# Reshaping an antibody against a Bradyrhizobium DUF768 protein

The target is a DUF768 domain-containing protein from an unclassified Bradyrhizobium, and the sequence here may be just one domain of it.

Target: MSERVIAFVEQWVTNNVHAGAPAEGEDIQAKSLAQQCRAEALAAGIPAAEIDDEFDDLTAFMSAQIQEANEREEGRS

The site is largely helical and rich in acids. It takes in an early stretch from E3 to T14, the separate residue D27, a loop carrying F55, D56 and D57, and a helical face from A60 to R72.

The binder is an antibody Fv, numbered sequentially along each chain. Its residues are labelled heavy-chain or light-chain, and unlabelled residues are the target's.

Starting design: VH: EVQLQQSGPELVKPGASVKMSCKASGYISIFDREHWVKQKPGQGLEWIGYIVLRDGFTKYNEKFKGKATLTSDKSSSTAYMELSSLTSEDSAVYYCARSFSMEYWGQGTLVTVSA VL: DIVMTQSPATLSVTPGDRVSLSCRASQSIGDNLHWYRQKSHESPRLLIKYASKLDSGIPSRFSGSGSGSDFTLSINSVEPEDVGVYYCQNGRTTPLTFGSGTKLEIK

The predicted pose of the binder on its target:
Amino acid sequence: MSERVIAFVEQWVTNNVHAGAPAEGEDIQAKSLAQQCRAEALAAGIPAAEIDDEFDDLTAFMSAQIQEANEREEGRS
Amino acid sequence: EVQLQQSGPELVKPGASVKMSCKASGYISIFDREHWVKQKPGQGLEWIGYIVLRDGFTKYNEKFKGKATLTSDKSSSTAYMELSSLTSEDSAVYYCARSFSMEYWGQGTLVTVSA
Amino acid sequence: DIVMTQSPATLSVTPGDRVSLSCRASQSIGDNLHWYRQKSHESPRLLIKYASKLDSGIPSRFSGSGSGSDFTLSINSVEPEDVGVYYCQNGRTTPLTFGSGTKLEIK
Repeated sequence: MSERVIAFVEQWVTNNVHAGAPAEGEDIQAKSLAQQCRAEALAAGIPAAEIDDEFDDLTAFMSAQIQEANEREEGRS
Repeated sequence: EVQLQQSGPELVKPGASVKMSCKASGYISIFDREHWVKQKPGQGLEWIGYIVLRDGFTKYNEKFKGKATLTSDKSSSTAYMELSSLTSEDSAVYYCARSFSMEYWGQGTLVTVSA
Repeated sequence: DIVMTQSPATLSVTPGDRVSLSCRASQSIGDNLHWYRQKSHESPRLLIKYASKLDSGIPSRFSGSGSGSDFTLSINSVEPEDVGVYYCQNGRTTPLTFGSGTKLEIK
């Protein structure tokens, strides 16, 4: 398990994934977030292959993070 | 490699409560969830809910709200499920499963509710 | 809730047969569909994640296909150790839901 890949994605999600995405745009937003996360990881020296070793479907992962962020916000209201 | 160890079988009386545990070995990330799944004898799988280990956020299948309570102890990497007001319908094997895609499964905890 | 419908309920085969198991979601779940096998008296085992990705250690005779609402698990040459109940699972939307299972047995 690559600790640097996990730590990078943890920090990135914390900084960039927020509540508020509408349900009909969520898949598009999740794809965009995954693309952005990969691009920033590469700029930080983490190749896409290392991310793909740790995350089987980064887009689906981002979609779940958006959904959870929305659920957490609703529960706090 | 992640391994999940569940607490042993429980024989309990109707109306009582039971609390079972699921301890993980290996890496714990802020993305880890412990899912819980029910399987009655000879029947299929039913998702109960999950808990986020880092902060205790829970999501429940509505069918199990009021029946199941999920908690965790981050320092011991252990998730717990308590079942309340037990009836014979609660007799089942209860699995914990970890990770985004339920990649890792515990061995199951058999709960038998006997009058 | 997303209802997962599996067919057939039981499939009796001879070793070496090619088989296909069907799973249908009541609404689109993209590729967020996972397959498990449960052998008698064991925990479920993840076989395929995200419709088509084999989990680590799963033999290459297993494959998955489909997207949206129609999915297939295929075994290109069944072995006796493949006996068990196969479940598909919606991973897209909570509550997470499983199909009722396909029991694979040897004639």

All structures and binding outcomes here come from computation, and none is measured. Each round alters the working design, the best so far, and is compared with it.

## Round 1: heavy-chain F31→N and Y50→W

Heavy-chain F31, in CDR-H1, lies against V9, E10, V13, F55, F61 and Q65, while heavy-chain Y50, in CDR-H2, only grazes E68 and E71. The variant is predicted to bind far worse and is dropped. No reliable pose emerges. A small polar amide probably suits this largely hydrophobic patch poorly, though the bulky tryptophan may also contribute.

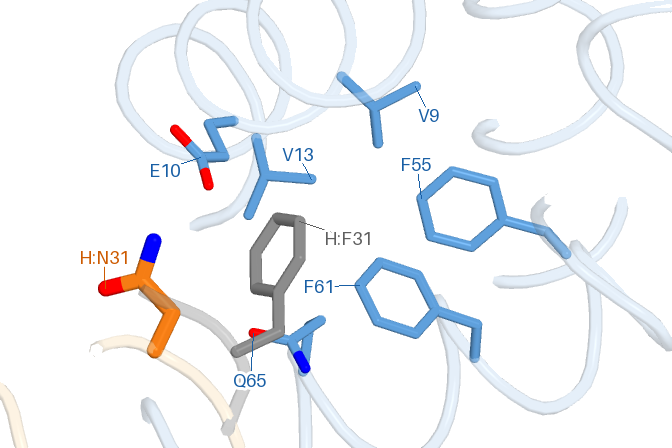
Heavy-chain F31→N is overlaid on the earlier pose near V13, F55 and F61, with the old side chain gray, the new one orange and target residues blue. In every panel, a dashed line is a polar contact in that particular model; the description keeps to bonds found in a majority of the models.

## Round 2: heavy-chain S29→N and F100→W

Heavy-chain S29, in CDR-H1, brushes I6 and E10, and heavy-chain F100, in CDR-H3, rests on F61 and A64. Predicted binding is about the same, so the working design stands. The asparagine still only brushes I6. The tryptophan extends to A60 as well, suggesting room for a larger ring but no evident reward.

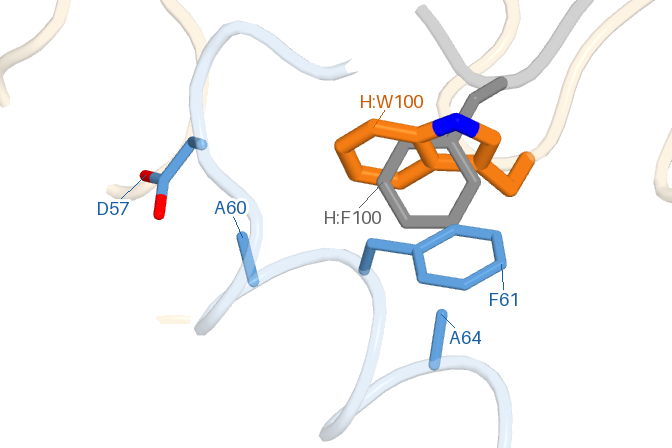
Heavy-chain F100→W is shown with D57, A60, F61 and A64.

## Round 3: heavy-chain D55→W and light-chain Y50→R

Heavy-chain D55, in CDR-H2, forms a salt bridge with R72. Light-chain Y50, in CDR-L2, leans on D56 and D57. With both replaced, the antibody is predicted to bind far worse, and neither change is kept. The model finds no convincing placement. Losing the charge pair, the tyrosine's flat packing surface or both could be responsible.

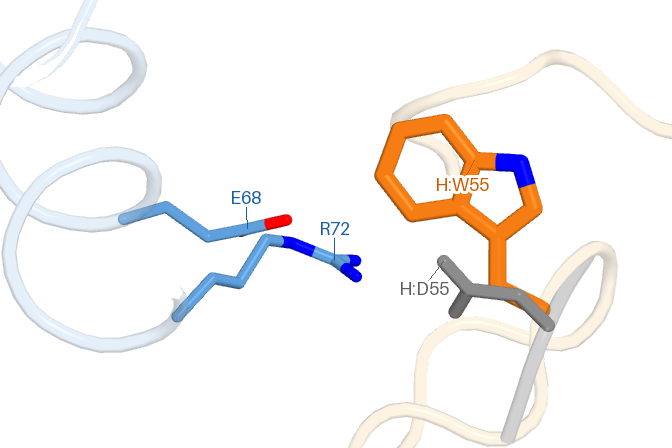
Heavy-chain D55→W is overlaid on the earlier pose beside E68 and R72.

## Round 4: heavy-chain Y27→I and F57→I

Heavy-chain Y27, in CDR-H1, touches M1 and hydrogen-bonds to E10, while heavy-chain F57, in CDR-H2, covers E68, E71 and R72. This pair is predicted to bind far worse and is discarded. Its pose is uncertain. Isoleucine cannot supply the tyrosine's hydrogen bond, and its branching near the backbone may fit either position badly.

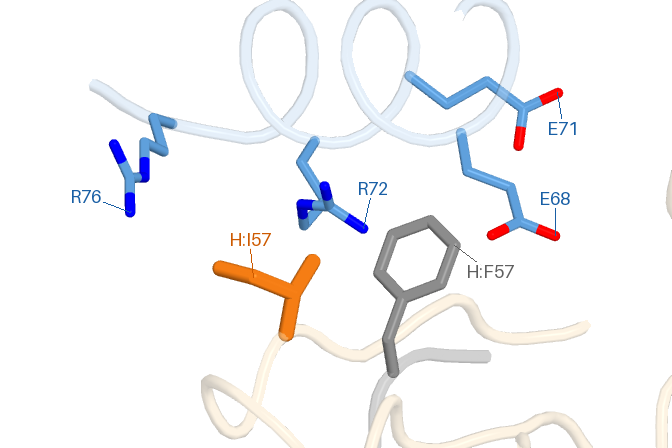
Heavy-chain F57→I is shown with E68, E71, R72 and R76.

## Round 5: heavy-chain E103→N and light-chain Y50→L

Heavy-chain E103, in CDR-H3, sits near the similarly charged D56, and light-chain Y50 lies across D56 and D57. The result is predicted to bind worse, leaving the working design unchanged. The asparagine makes no lasting contact, the leucine meets D57 and A60 but not D56, and heavy-chain F100 leaves A64. Lost packing may outweigh any relief from repulsion.

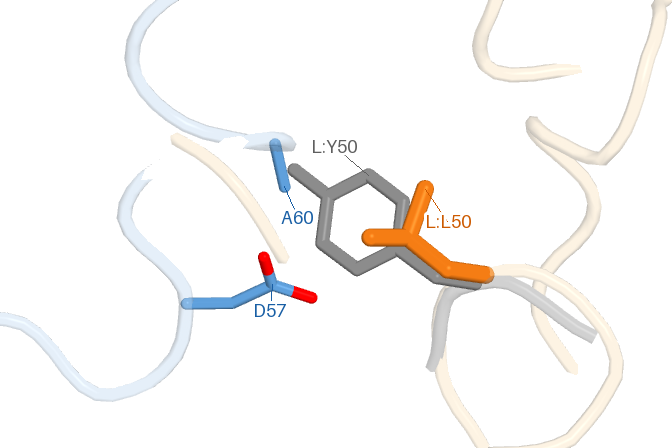
Light-chain Y50→L is shown with D57 and A60, the old binder overlaid on the new pose.

## Round 6: heavy-chain S29→R and light-chain D31→N

Heavy-chain S29 has only glancing contact with I6 and E10. Light-chain D31, in CDR-L1, puts a negative charge near D57. This variant is predicted to bind better and becomes the working design.

The arginine hydrogen-bonds to the E54 backbone and lies against F55, which heavy-chain F31 no longer touches. The asparagine has no stable partner, but the like-charge encounter is gone, and light-chain K53 now pairs with D57. Both changes make the antibody more positive, which plausibly suits this acidic surface, but their shares cannot be separated.

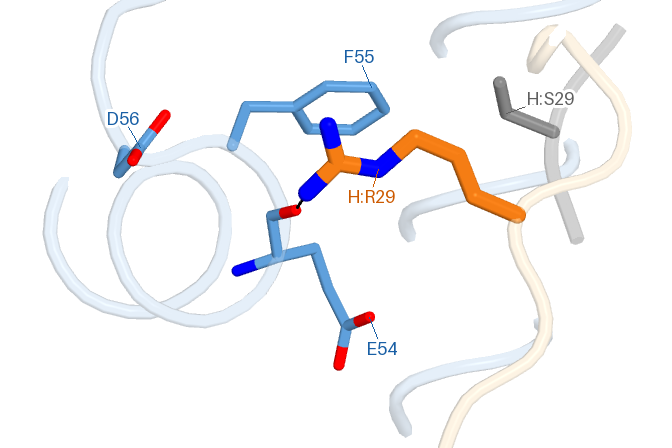
Heavy-chain S29→R is shown with E54, F55 and D56, the old binder overlaid on the new pose.

## Round 7: heavy-chain E34→M

Heavy-chain E34, in CDR-H1, has no consistent contact with the target. Methionine here is predicted to bind worse, so the glutamate stays. The new side chain finds no partner either, but the pose shifts, and heavy-chain R33, Y50 and K59 lose polar links to E71. The effect seems indirect, perhaps through loop support. Removing an acid is evidently not enough in itself.

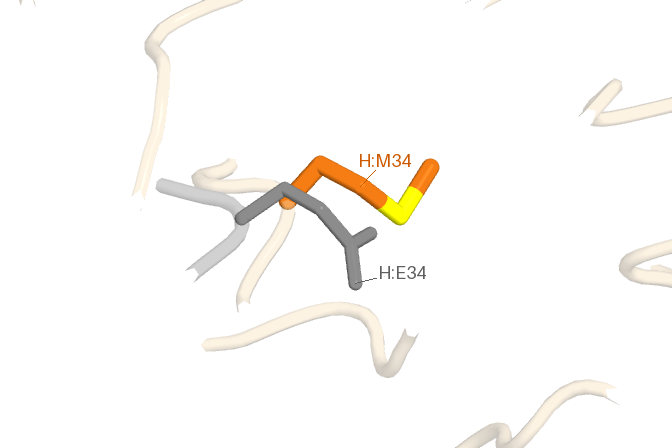
Heavy-chain E34→M is shown with no target residue close enough to draw.

## Round 8: light-chain K53→Y

Light-chain K53, in CDR-L2, makes a salt bridge with D57. The tyrosine variant is predicted to bind worse and is set aside. Its ring rests on D56 and it hydrogen-bonds to that residue's backbone, while heavy-chain F100 loses touch with Q67. These neutral contacts probably cannot replace a positive charge beside two aspartates.

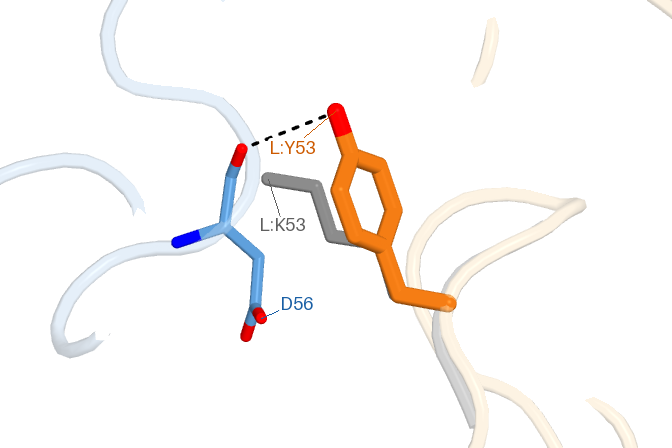
Light-chain K53→Y is shown with D56, the old binder overlaid on the new pose.

## Round 9: heavy-chain R29→S and F31→L

Heavy-chain R29 holds the E54 backbone and touches F55, while heavy-chain F31 now sits on E10 and V13. Together the changes are predicted to bind far worse, and both are rejected. No dependable pose is found. The starting design manages with serine, so the trouble may lie in giving up the arginine and shrinking its hydrophobic neighbour at once.

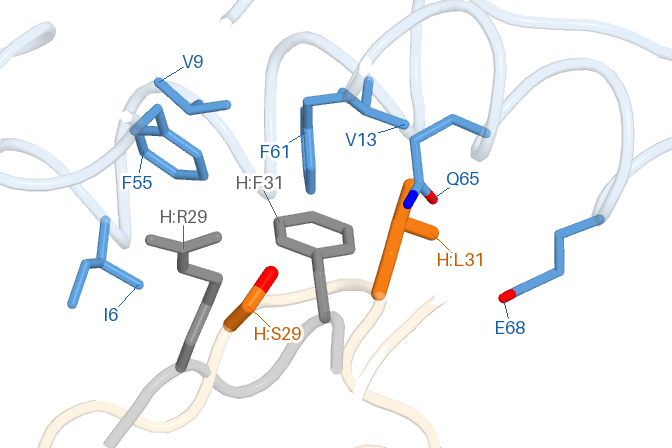
Heavy-chain R29→S and F31→L are overlaid on the earlier pose near I6, V13, F55 and F61.

## Round 10: light-chain N32→H

Light-chain N32, in CDR-L1, hydrogen-bonds to Q67. With histidine, the design is predicted to bind worse, and the asparagine is retained. The ring settles against A60 without that bond, and heavy-chain K59 loses links to E71 and E74. A compact amide seems the better match for Q67.

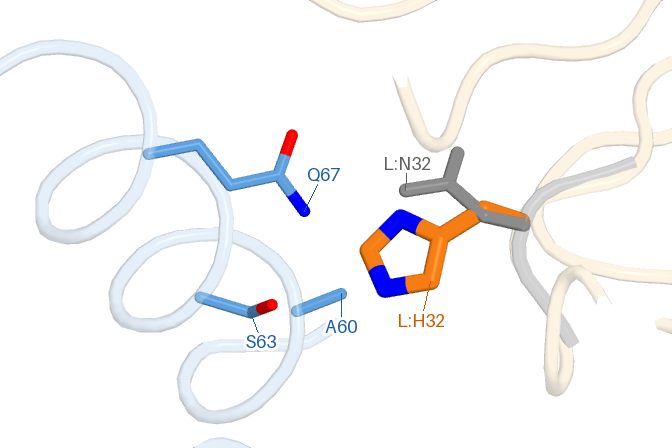
Light-chain N32→H is shown with A60, S63 and Q67, the old binder overlaid on the new pose.

## Round 11: heavy-chain F57→L

In the working design, heavy-chain F57 lies against R72 alone. The leucine version is predicted to bind better and is carried forward.

Leucine spans E68, E71 and R72, and the pose shifts, bringing heavy-chain I28 onto M1, E3 and I6, although some polar links to E71 disappear. Charged side chains have hydrocarbon stems, and leucine may nestle among them better than a rigid ring. It also branches farther from the backbone than the isoleucine of round 4, though that came with a second change.

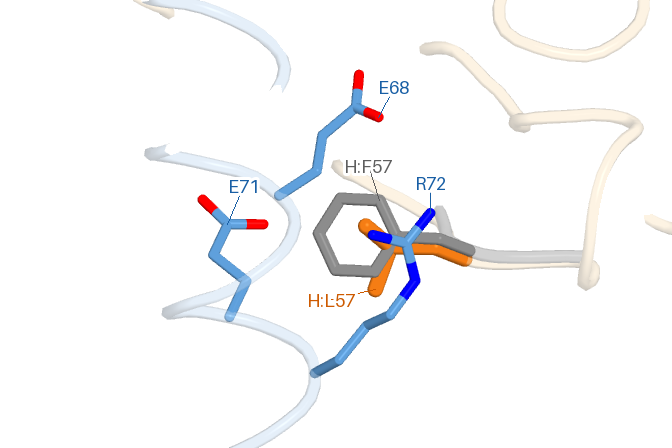
Heavy-chain F57→L is shown with E68, E71 and R72, the old binder overlaid on the new pose.

## Round 12: light-chain K49→R and Y50→H

Light-chain K49, a framework residue, packs against D56 and forms a salt bridge with it. Light-chain Y50 covers D56, D57 and A60. The prediction is essentially unchanged, and the working design remains. Arginine reproduces the lysine's contacts, while histidine touches only D57. Keeping both a positive charge and a ring may be sufficient here.

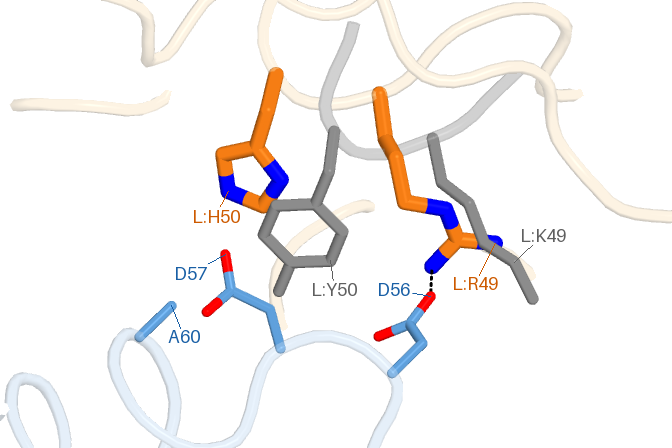
Light-chain K49→R and Y50→H are shown with D56, D57 and A60.

## Round 13: light-chain N31→Y and K53→N

Light-chain N31 skims D57, and light-chain K53 now pairs with D56. The altered antibody is predicted to bind far worse and goes no further. It has no well-defined pose. Losing the lysine's charge is a plausible cause, consistent with round 8, but the tyrosine could also crowd the loop.

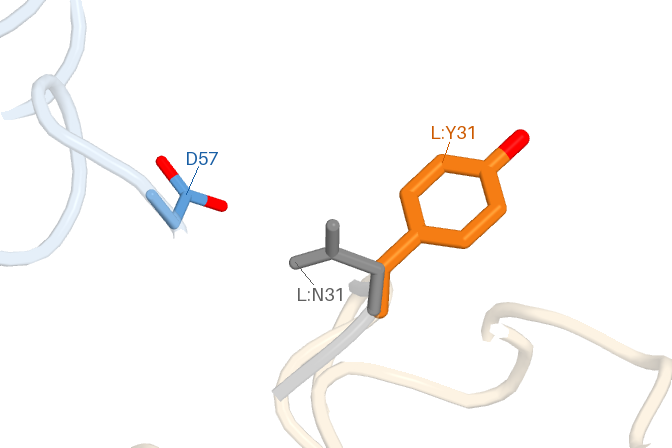
Light-chain N31→Y is overlaid on the earlier pose beside D57.

## Round 14: heavy-chain I28→H

Heavy-chain I28, in CDR-H1, sits against M1, E3 and I6. Histidine is predicted to bind worse and is not adopted. It merely grazes M1 and E3, and heavy-chain F31 loses a backbone hydrogen bond to Q65. A polar ring is probably a poorer partner for methionine and isoleucine than an aliphatic side chain.

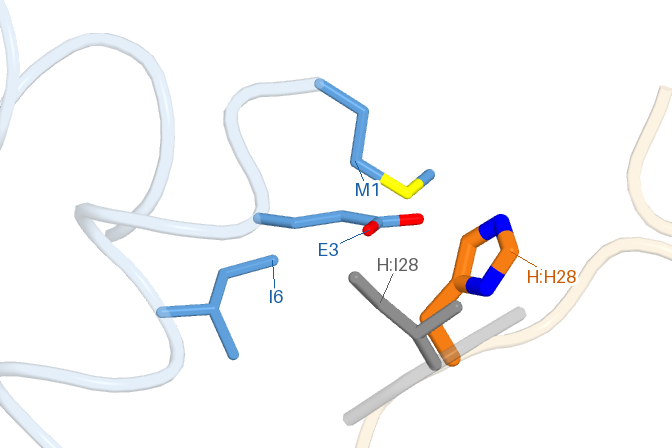
Heavy-chain I28→H is shown with M1, E3 and I6.

## Round 15: heavy-chain L57→Q and light-chain K53→R

Heavy-chain L57 spans E68, E71 and R72, and light-chain K53 pairs with D56. This combination is predicted to bind about equally well, so the working design is kept. In a different pose, the glutamine scarcely reaches E68 and the arginine pairs with D57. The contacts do not explain why the lost packing costs so little.

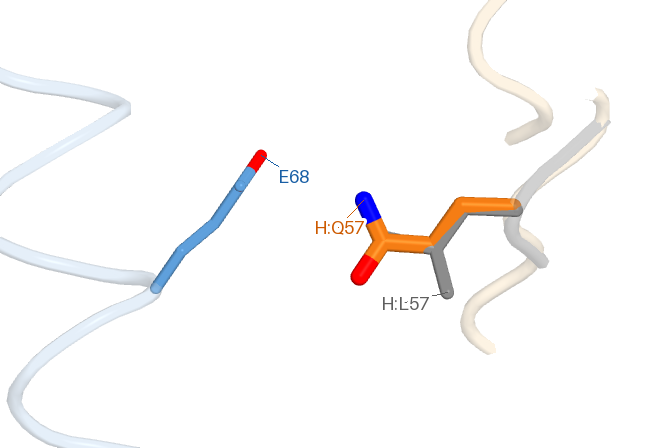
Heavy-chain L57→Q is shown with E68, the old binder overlaid on the new pose.

## Round 16: heavy-chain F31→L and F100→L

Heavy-chain F31 rests on E10, V13, F61 and Q65, with backbone hydrogen bonds to E10 and Q65. Heavy-chain F100 touches F61 and A64. The double leucine is predicted to bind better and becomes the working design.

Heavy-chain L31 keeps E10, V13 and F61, while heavy-chain L100 keeps only A64. Heavy-chain Y27 takes over E3 and I6 from heavy-chain I28, and heavy-chain R29 gains a salt bridge with E54. Smaller hydrophobes may let the loops settle more favorably, though neither can be credited alone. Unlike in round 9, heavy-chain L31 has the arginine nearby, among other differences.

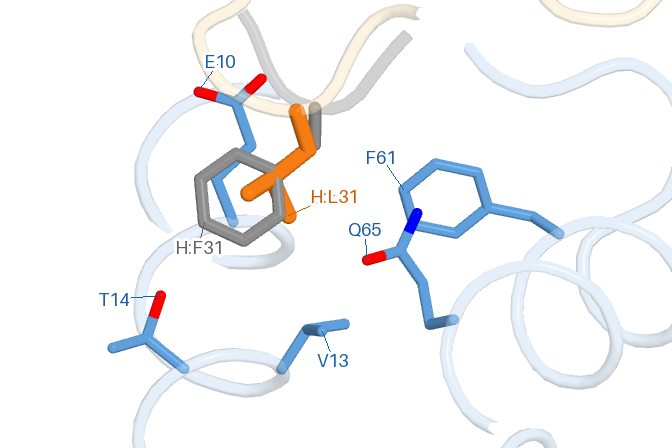
Heavy-chain F31→L is shown with E10, V13, T14, F61 and Q65.

## Round 17: heavy-chain R33→N

Heavy-chain R33, in CDR-H1, forms a salt bridge with E68. Asparagine is predicted to bind far worse, so the arginine stays. The amide still hydrogen-bonds to E68, while heavy-chain I28 displaces heavy-chain Y27 at E3 and I6. A short, neutral side chain apparently cannot stand in for arginine's reach and charge.

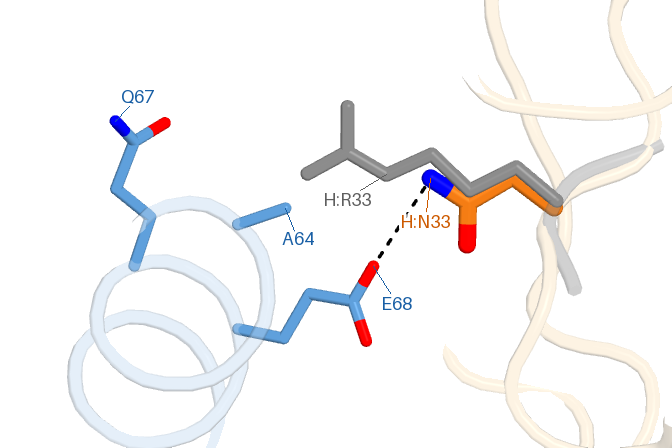
Heavy-chain R33→N is shown with A64, Q67 and E68.

## The resulting design

The best design overall comes from round 16 and carries heavy-chain S29→R, F31→L, F57→L and F100→L with light-chain D31→N. It is predicted to bind far better than the start, with moderate confidence in the modelled interface.

Final design: VH: EVQLQQSGPELVKPGASVKMSCKASGYIRILDREHWVKQKPGQGLEWIGYIVLRDGLTKYNEKFKGKATLTSDKSSSTAYMELSSLTSEDSAVYYCARSLSMEYWGQGTLVTVSA VL: DIVMTQSPATLSVTPGDRVSLSCRASQSIGNNLHWYRQKSHESPRLLIKYASKLDSGIPSRFSGSGSGSDFTLSINSVEPEDVGVYYCQNGRTTPLTFGSGTKLEIK

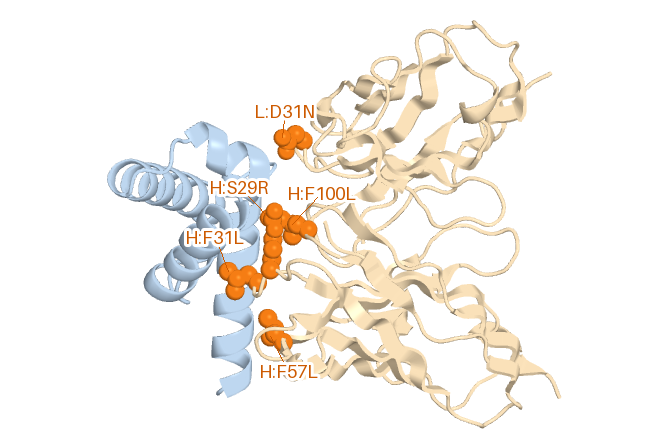
The final complex is shown with the target pale blue, the binder pale orange and side chains that differ from the start as orange spheres.

## What this target wants

The predictions favor positive charges placed against particular acids. The clearest cases are heavy-chain R33 at E68 and light-chain K53 at D56 or D57. Heavy-chain R29 at E54 and light-chain K49 at D56 follow the pattern. The salt bridges from heavy-chain K59 to E71, light-chain R92 to D27 and heavy-chain D55 to R72 persist, but are never tested alone.

Among these charges, the models favor moderately sized hydrophobes: heavy-chain L31 on V13 and F61, heavy-chain L100 on A64, and heavy-chain L57 along E68, E71 and R72, although glutamine is tolerated there in one pairing. They also lean toward a ring at light-chain 50, a small amide at light-chain 32 and a neutral residue at light-chain 31.

They argue against neutralizing heavy-chain R33 or light-chain K53, against histidine at heavy-chain 28 and, less certainly, against a small polar residue at heavy-chain 31. Even heavy-chain E34, with no steady target contact, is better kept than swapped for methionine.